# Mutations of a nanobody against a Vibrio formaldehyde-activating enzyme

The starting design was a 113-residue nanobody (VHH) modelled against a putative glutathione-dependent formaldehyde-activating enzyme from Vibrio. All structures and binding effects described here were computed, and none was measured experimentally.

Target sequence: MHSPINIKCLCGLVTLQLTHLPERFSVCHCSSCQTWNGGPTMMAPCGENVVVLGKEHVKEYRSSEWARRAFCKECGSHMYSRFVNTGTFNIPAGHFASFAQMTMETQYFIDRKPGYYSFEDESETLTSEEVFALFTQSS

Starting nanobody: EVQLVESGGGVVQPGGSLRLSCVASRIKRGIKTMAWYRQTPGNQRDWLATIPSDDLTIYADSVKGRFTVSRDNAKNTVYLQMNSLRPEDTALYYCRDNRRNYWGQGTLVTVSS

Co-folded model of the target and the binder:
Amino acid sequence: MHSPINIKCLCGLVTLQLTHLPERFSVCHCSSCQTWNGGPTMMAPCGENVVVLGKEHVKEYRSSEWARRAFCKECGSHMYSRFVNTGTFNIPAGHFASFAQMTMETQYFIDRKPGYYSFEDESETLTSEEVFALFTQSS
Amino acid sequence: EVQLVESGGGVVQPGGSLRLSCVASRIKRGIKTMAWYRQTPGNQRDWLATIPSDDLTIYADSVKGRFTVSRDNAKNTVYLQMNSLRPEDTALYYCRDNRRNYWGQGTLVTVSS
Repeated sequence: MHSPINIKCLCGLVTLQLTHLPERFSVCHCSSCQTWNGGPTMMAPCGENVVVLGKEHVKEYRSSEWARRAFCKECGSHMYSRFVNTGTFNIPAGHFASFAQMTMETQYFIDRKPGYYSFEDESETLTSEEVFALFTQSS
Repeated sequence: EVQLVESGGGVVQPGGSLRLSCVASRIKRGIKTMAWYRQTPGNQRDWLATIPSDDLTIYADSVKGRFTVSRDNAKNTVYLQMNSLRPEDTALYYCRDNRRNYWGQGTLVTVSS
């Protein structure tokens, strides 16, 4: 397969190009994700090999010491988050709805999930304590 | 349904060691994210350690450096190696399957002279 996969924002000014479709996504229930998305963030890990076209239309917001959230400044479409240290791209799973069949792998911050929704599918879960330990002890 | 059985608990002197086991049965796809907790009477369960994958382990500050979690996927078994035990480690120890939110019945550890 030589053709790239193109993921576009709503207005078309920003394009993300990938060579492989993700097979899994994870869900974050933390308060920052709830505020930024109006709900949990569903993110697919896409590695470092993501080409961003239309960078002049991208705004990055530093949401924590280790992560940035990126969106199209013209239409507001959330395009990716990336870790500062590794450069790994996490792309909102919704961008792949017409391209890939994905499975939910892990729900992060399950103890902070609002009570008004739940996912029926089985997935791994990590509490806040487990997530913080994961990020502080895995380096 | 998944069933989890903890074993290896017992009575040990302060400074001693114990190795707990948690065997999962009635599992179609094997174990994945497994955790250890403990509980003293009248208190909530305290998280101790989680093993999300074969090469990754995470620990509560209270046990880091003394406890080690590991797994044997072929036996659907998770282990908790407990070293340098203290009287405050006396508790009922549970394993948990995070995916399915199942708990074992617990194994009792008593640390006393």

Residues are numbered sequentially along each chain, without an antibody numbering scheme.

The nanobody sat on an acidic stretch near the target's C-terminus, where a loop leads through a short strand (E124 to L126) into a helix (including E129, E130, A133 and L134). Binder K32 and T33 in CDR1 met target E124, while N98 and R99 in CDR3 reached E122 to T125 and E130. Framework W47, with T50, L56 and I58 in CDR2, covered the helix. Beyond it, binder Y59 and K64 touched target Q137.

## 1. N98→D

In CDR3, N98 hydrogen-bonded to target T125 and E130. With aspartate there, the candidate ranked far worse than the starting design and could not be placed reliably on the target. The mutation probably exchanged a hydrogen-bond donor for a negative charge repelled by E130.

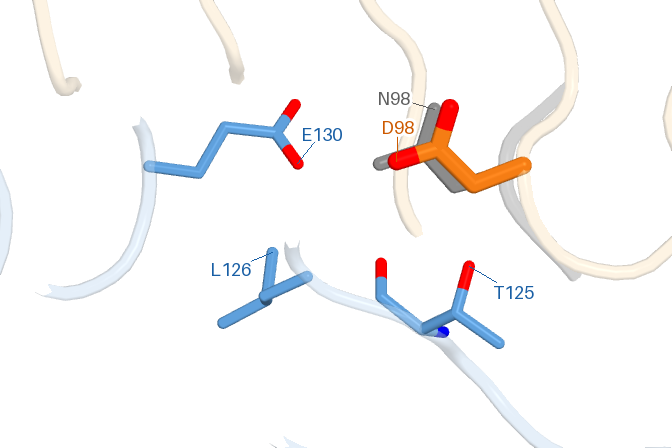
N98→D laid onto the earlier design's pose near target T125, L126 and E130, with the old side chain gray, the new one orange and target residues blue. Only one of the repeated predictions is pictured each time, with dashes for its possible hydrogen bonds; some don't hold up in repeat predictions, and the text doesn't count them.

## 2. R99→K

The next CDR3 residue, R99, lay against target E122 to E124 and formed a salt bridge with E124. Predicted affinity rose with lysine, and this candidate became the best design so far.

K99 hydrogen-bonded to the backbone of target F119, E120 and D121, and both bonded to and rested on T125. Its compact ammonium group may suit that loop's carbonyls better than arginine's flat guanidinium. CDR1 contacts shifted too: binder R29 and K32 reached target E122, and T33 gained a bond to T125 while losing its backbone bond to E124.

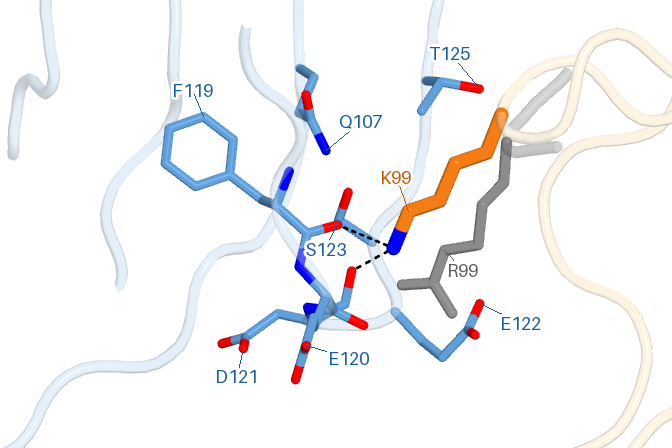
R99→K, with the old binder laid onto the new pose, beside target F119 to S123 and T125.

## 3. K28→S + D54→Y

Neither K28 in CDR1 nor D54 in CDR2 had a persistent target contact. The double mutant came out ahead in the prediction, and both mutations were carried forward.

S28 remained out of contact, whereas Y54 lay against target E124. Binder K32 gained contact with S123 and E124, and T33 recovered its backbone bond to E124. Replacing an acid with a neutral ring near a glutamate plausibly helped, although the two mutations were not separated.

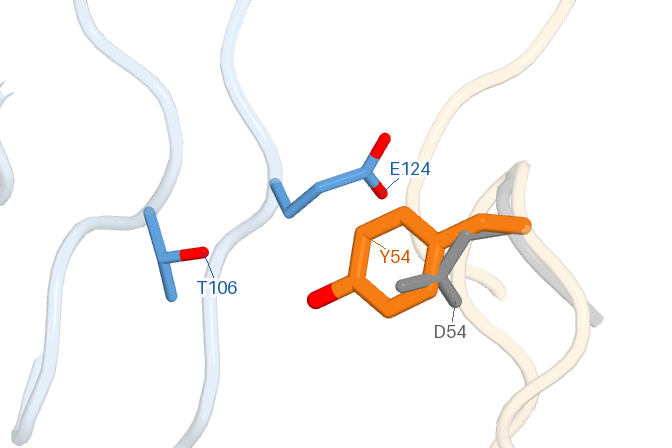
D54→Y beside target T106 and E124.

## 4. I58→H

I58 in CDR2 rested on A133 and L134 of the target helix. Histidine was computed to be strongly unfavorable, leaving no dependable pose. A polar ring probably made a poor substitute for an aliphatic side chain on this nonpolar patch.

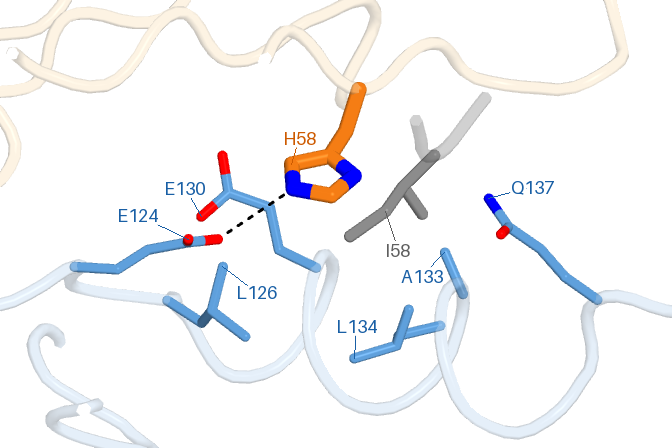
I58→H with target E130, A133, L134 and Q137.

## 5. K32→L + N98→Y

K32 in CDR1 lay along target E122 to E124, and N98 in CDR3 bonded to T125 and E130. Predicted affinity fell sharply, and the model settled on no clear binding mode. Leucine removed a positive charge beside two glutamates, while tyrosine replaced a small amide with a bulky ring. Either could have been responsible.

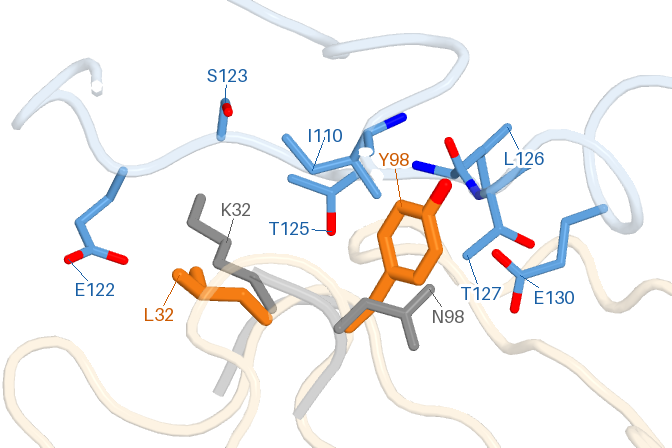
K32→L + N98→Y laid onto the earlier design's pose, near target E122, S123, T125 and E130.

## 6. L56→I

L56 in CDR2 touched target L134. Its isomer ranked far worse than the best design so far.

I56 still touched L134, and binder I58 gained contact with Q137, but K32, T33 and P52 each lost a contact along target S123 to T125. Branching closer to the backbone may have disturbed CDR2, though the contacts do not readily explain so large an effect.

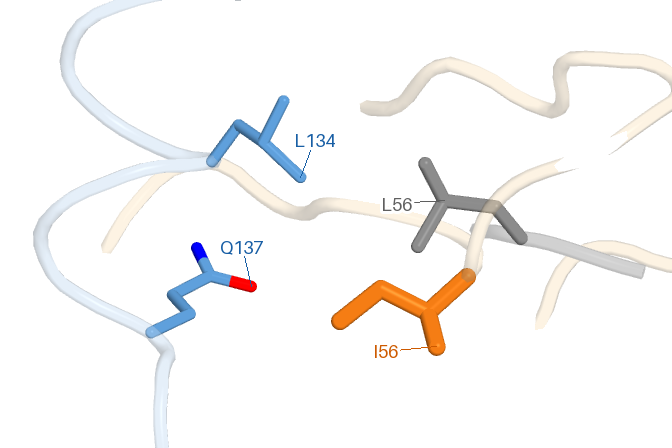
L56→I beside target L134 and Q137.

## 7. P52→A + R100→M

P52 in CDR2 sat against target E124, and R100 in CDR3 formed a salt bridge with E122. This candidate came out behind in the prediction.

A52 only grazed E124, M100 had no lasting contact, and binder T33 lost its backbone bond to E124. Reduced packing and the missing charge pair could both have contributed.

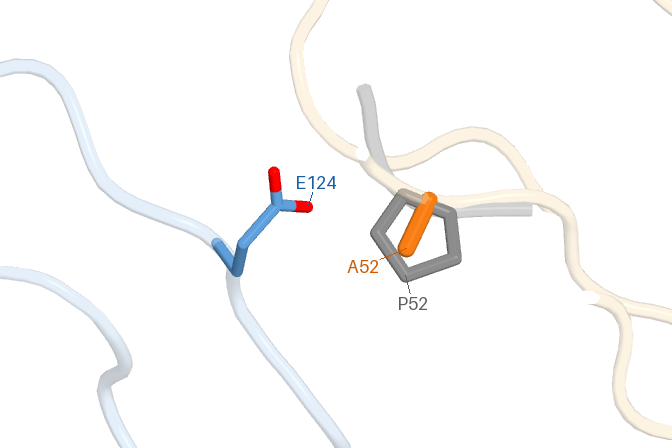
P52→A beside target E124.

## 8. S53→N + R100→K

S53 in CDR2 hydrogen-bonded to target E124 through both backbone and side chain, while R100 paired with E122. Predicted affinity was much lower with these two mutations.

N53 kept only the backbone bond, K100 did not maintain the salt bridge, and binder K32 came away from S123 and E124. The short serine hydroxyl may fit E124 better than an amide does, but its share of the loss was unresolved.

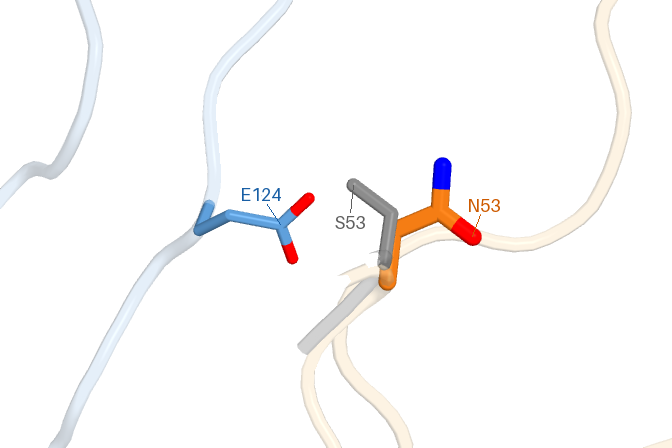
S53→N beside target E124.

## 9. Y54→N

The ring of Y54 in CDR2 lay against target E124. Asparagine ranked far worse.

N54 held no regular contact, and binder K32 lost S123, although K64 gained Q137. Since asparagine is uncharged, avoiding a negative charge here was apparently not enough, and the tyrosine itself probably contributed.

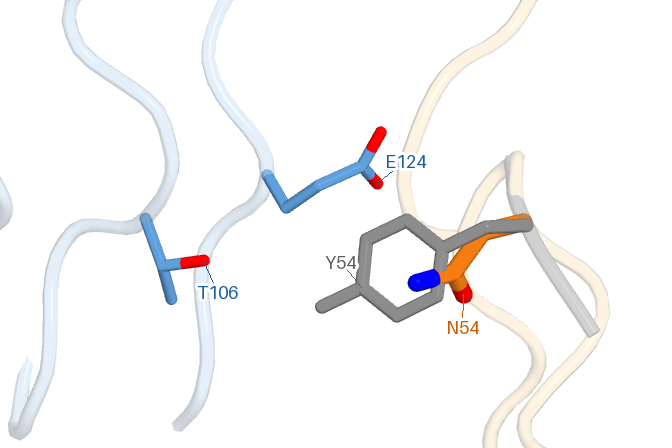
Y54→N near target T106 and E124.

## 10. T57→Y + N98→G

T57 in CDR2 made a backbone hydrogen bond to target Q137, and N98 linked T125 and E130. The pair of mutations was computed to be highly unfavorable, and the pose became uncertain. Glycine cannot supply the amide's bonds, which fits the earlier results at position 98, but an effect of Y57 could not be excluded.

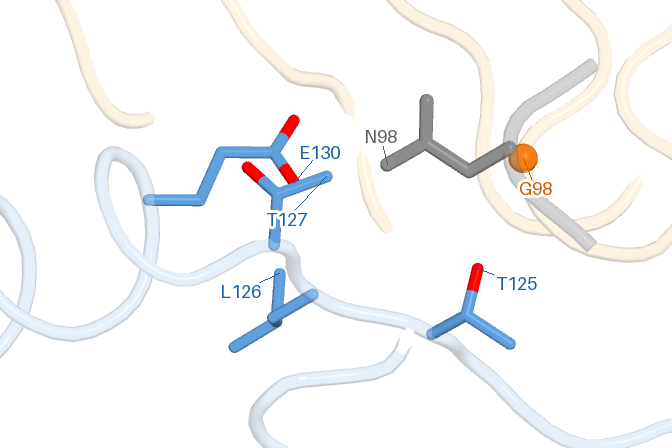
N98→G with target T125, L126, T127 and E130.

## 11. P52→L

P52 in CDR2 was in contact with target E124. With leucine alone substituted, predicted affinity was higher, making this the best design so far.

L52 lay against the same glutamate, and no other contacts changed. Leucine may cover the aliphatic stem of E124 more fully, or removing proline may have relaxed the loop. The contacts did not settle the cause.

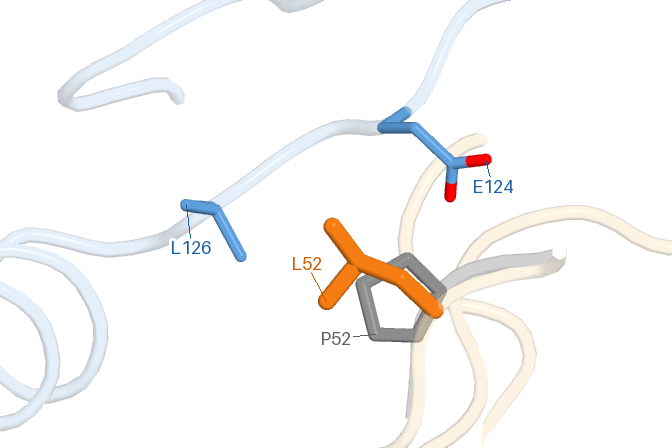
P52→L beside target E124 and L126.

## 12. R100→K

This candidate changed only R100, the CDR3 partner of target E122. Predicted affinity fell.

K100 kept no stable contact, and binder T33 and K99 lost their backbone bonds to E124 and T125, respectively. New contacts of L52 with L126 and I58 with E130 did not compensate. Charge alone seemed insufficient, with arginine's reach and broader hydrogen-bonding group probably needed to hold E122.

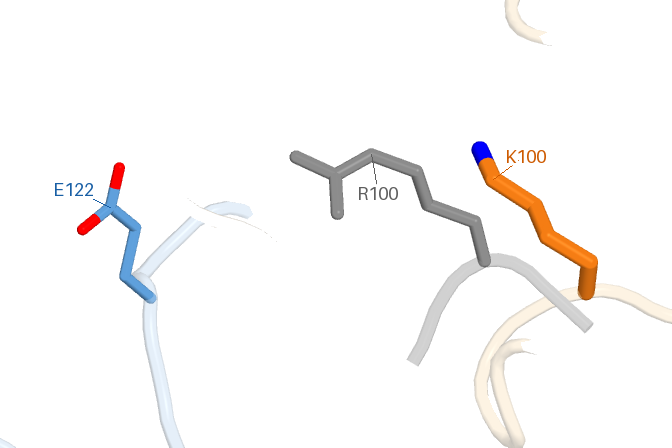
R100→K beside target E122.

## 13. L56→M + I58→G

In CDR2, L56 by now only brushed target L134, while I58 rested on A133 and L134. The candidate came out far behind in the prediction.

M56 lay against L134, but G58 made only faint contact with the helix. Binder L52 gained L134, and R96 and N98 gained bonds to T125, while R29 and K32 lost E122. Uncovering the nonpolar patch was a plausible cause, though methionine was not tested alone.

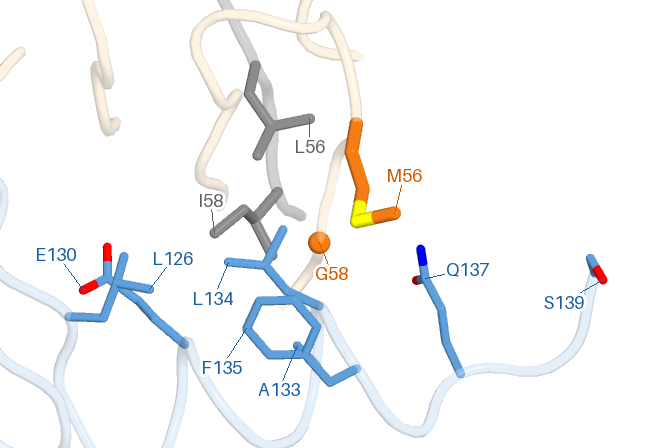
L56→M + I58→G near target E130, A133, L134 and Q137.

## 14. R29→K + R100→K

Both arginines met target E122, R29 in CDR1 by packing and R100 in CDR3 by a salt bridge. The double lysine mutant ranked worse.

K29 retained its contact, whereas K100 did not, and the backbone bonds of binder T33 and K99 were again lost. This resembled R100→K alone, so no clear effect could be assigned to position 29.

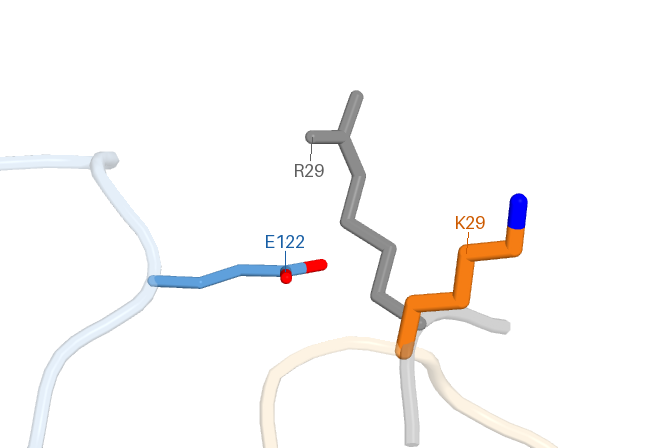
R29→K beside target E122.

## 15. R29→G + T50→R

R29 touched target E122, and T50 in CDR2 lay against E130 and hydrogen-bonded to it. Predicted affinity dropped steeply.

R50 formed a salt bridge with E130, but G29 lost contact and binder K32 left E122 to E124 entirely. A long arginine may have crowded the interface, or glycine may have loosened CDR1. In either case, the added charge pair did not offset the losses.

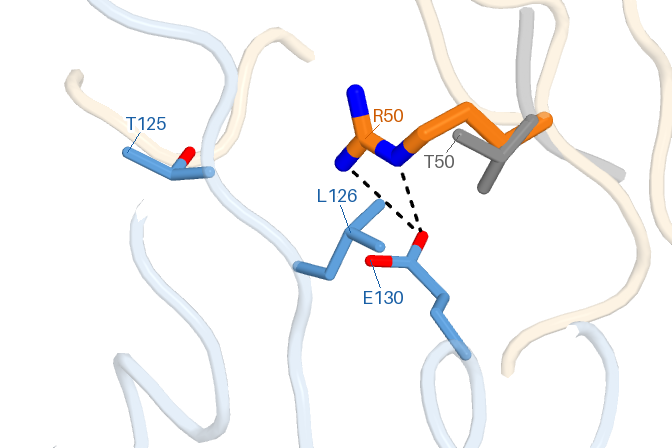
T50→R with target T125, L126 and E130.

## 16. L52→K + S53→H

These CDR2 neighbors both met target E124, L52 by packing and S53 by hydrogen bonds. Together the mutations ranked far worse.

K52 and H53 made only glancing contact with E124, and no salt bridge appeared. Binder K32 lost E122 and S123, and T33 lost its bond to T125. Close fit around E124 probably mattered more than added positive charge, although neither mutation was isolated.

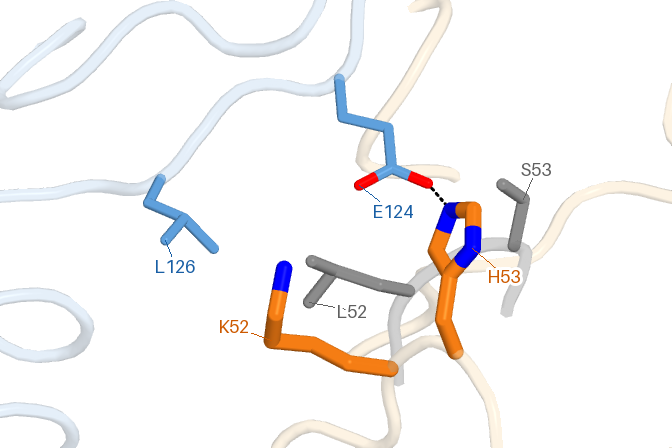
L52→K + S53→H beside target E124 and L126.

## 17. Y54→W

In the best design so far, Y54 in CDR2 touched target E124 only lightly. Tryptophan gave a much lower predicted affinity.

W54 skimmed T106 and E124. Binder L52, I58 and K64 gained contacts, but K32 lost S123 and T33 lost T125. The larger ring may have displaced CDR1 from the strand, suggesting a preference for tyrosine's particular size and shape.

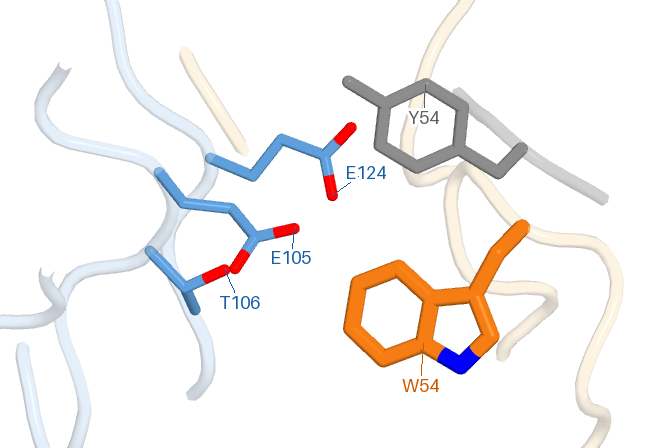
Y54→W near target E105, T106 and E124.

## 18. D55→G

D55 in CDR2 had no sustained target contact. Predicted affinity was essentially unchanged with glycine, and the mutation was not kept. G55 was also out of contact, consistent with a position that contributes little to the interface.

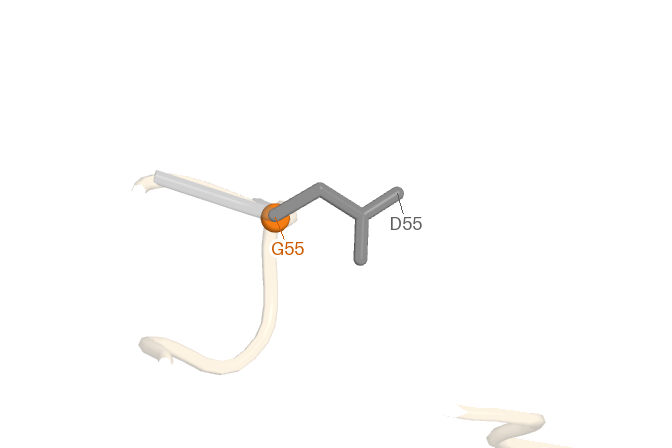
D55→G, with no target residue close enough to be drawn.

## The best design and the target's preferences

The overall best was candidate 11, carrying K28→S + P52→L + D54→Y + R99→K. It ranked far better than the starting design, and its interface was predicted with confidence.

Final nanobody: EVQLVESGGGVVQPGGSLRLSCVASRISRGIKTMAWYRQTPGNQRDWLATILSYDLTIYADSVKGRFTVSRDNAKNTVYLQMNSLRPEDTALYYCRDNKRNYWGQGTLVTVSS

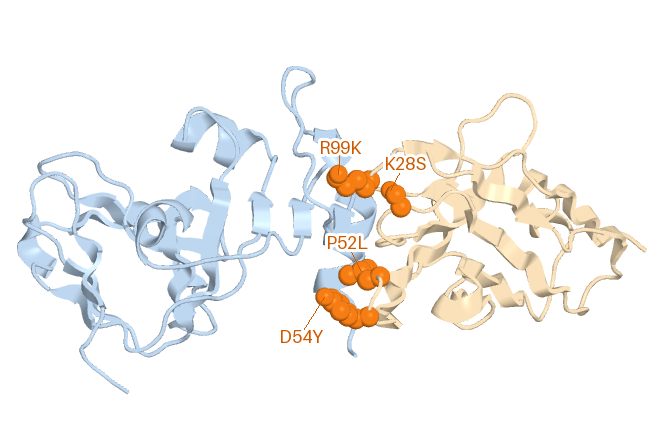
The whole final complex, with the target pale blue, the binder pale orange and side chains that differ from the start as orange spheres.

Along the target's acidic loop and strand, the predictions favor specific side chains over positive charge in general. In CDR3, these are asparagine at binder position 98 to link target T125 and E130, lysine at 99 for the F119 to D121 backbone, and arginine at 100 for E122. Around target E124 they favor leucine at 52 and tyrosine at 54. The small hydroxyl of S53 and the contacts of R29, K32 and T33 also appear worth keeping, though none was tested alone.

On the target helix, the predictions favor aliphatic cover for A133 and L134, with isoleucine at binder position 58 and leucine at 56. The best design also kept W47 and T50 against target E130 and the backbone bond from Y59 to Q137. Position 55 tolerated glycine.

The predictions argue against an acid at 98, histidine at 58, isoleucine at 56, lysine at 100, and asparagine or tryptophan at 54. They also caution against gaining a contact at the expense of CDR1's hold on target E122 to T125, which weakened in many of the lower-ranked candidates.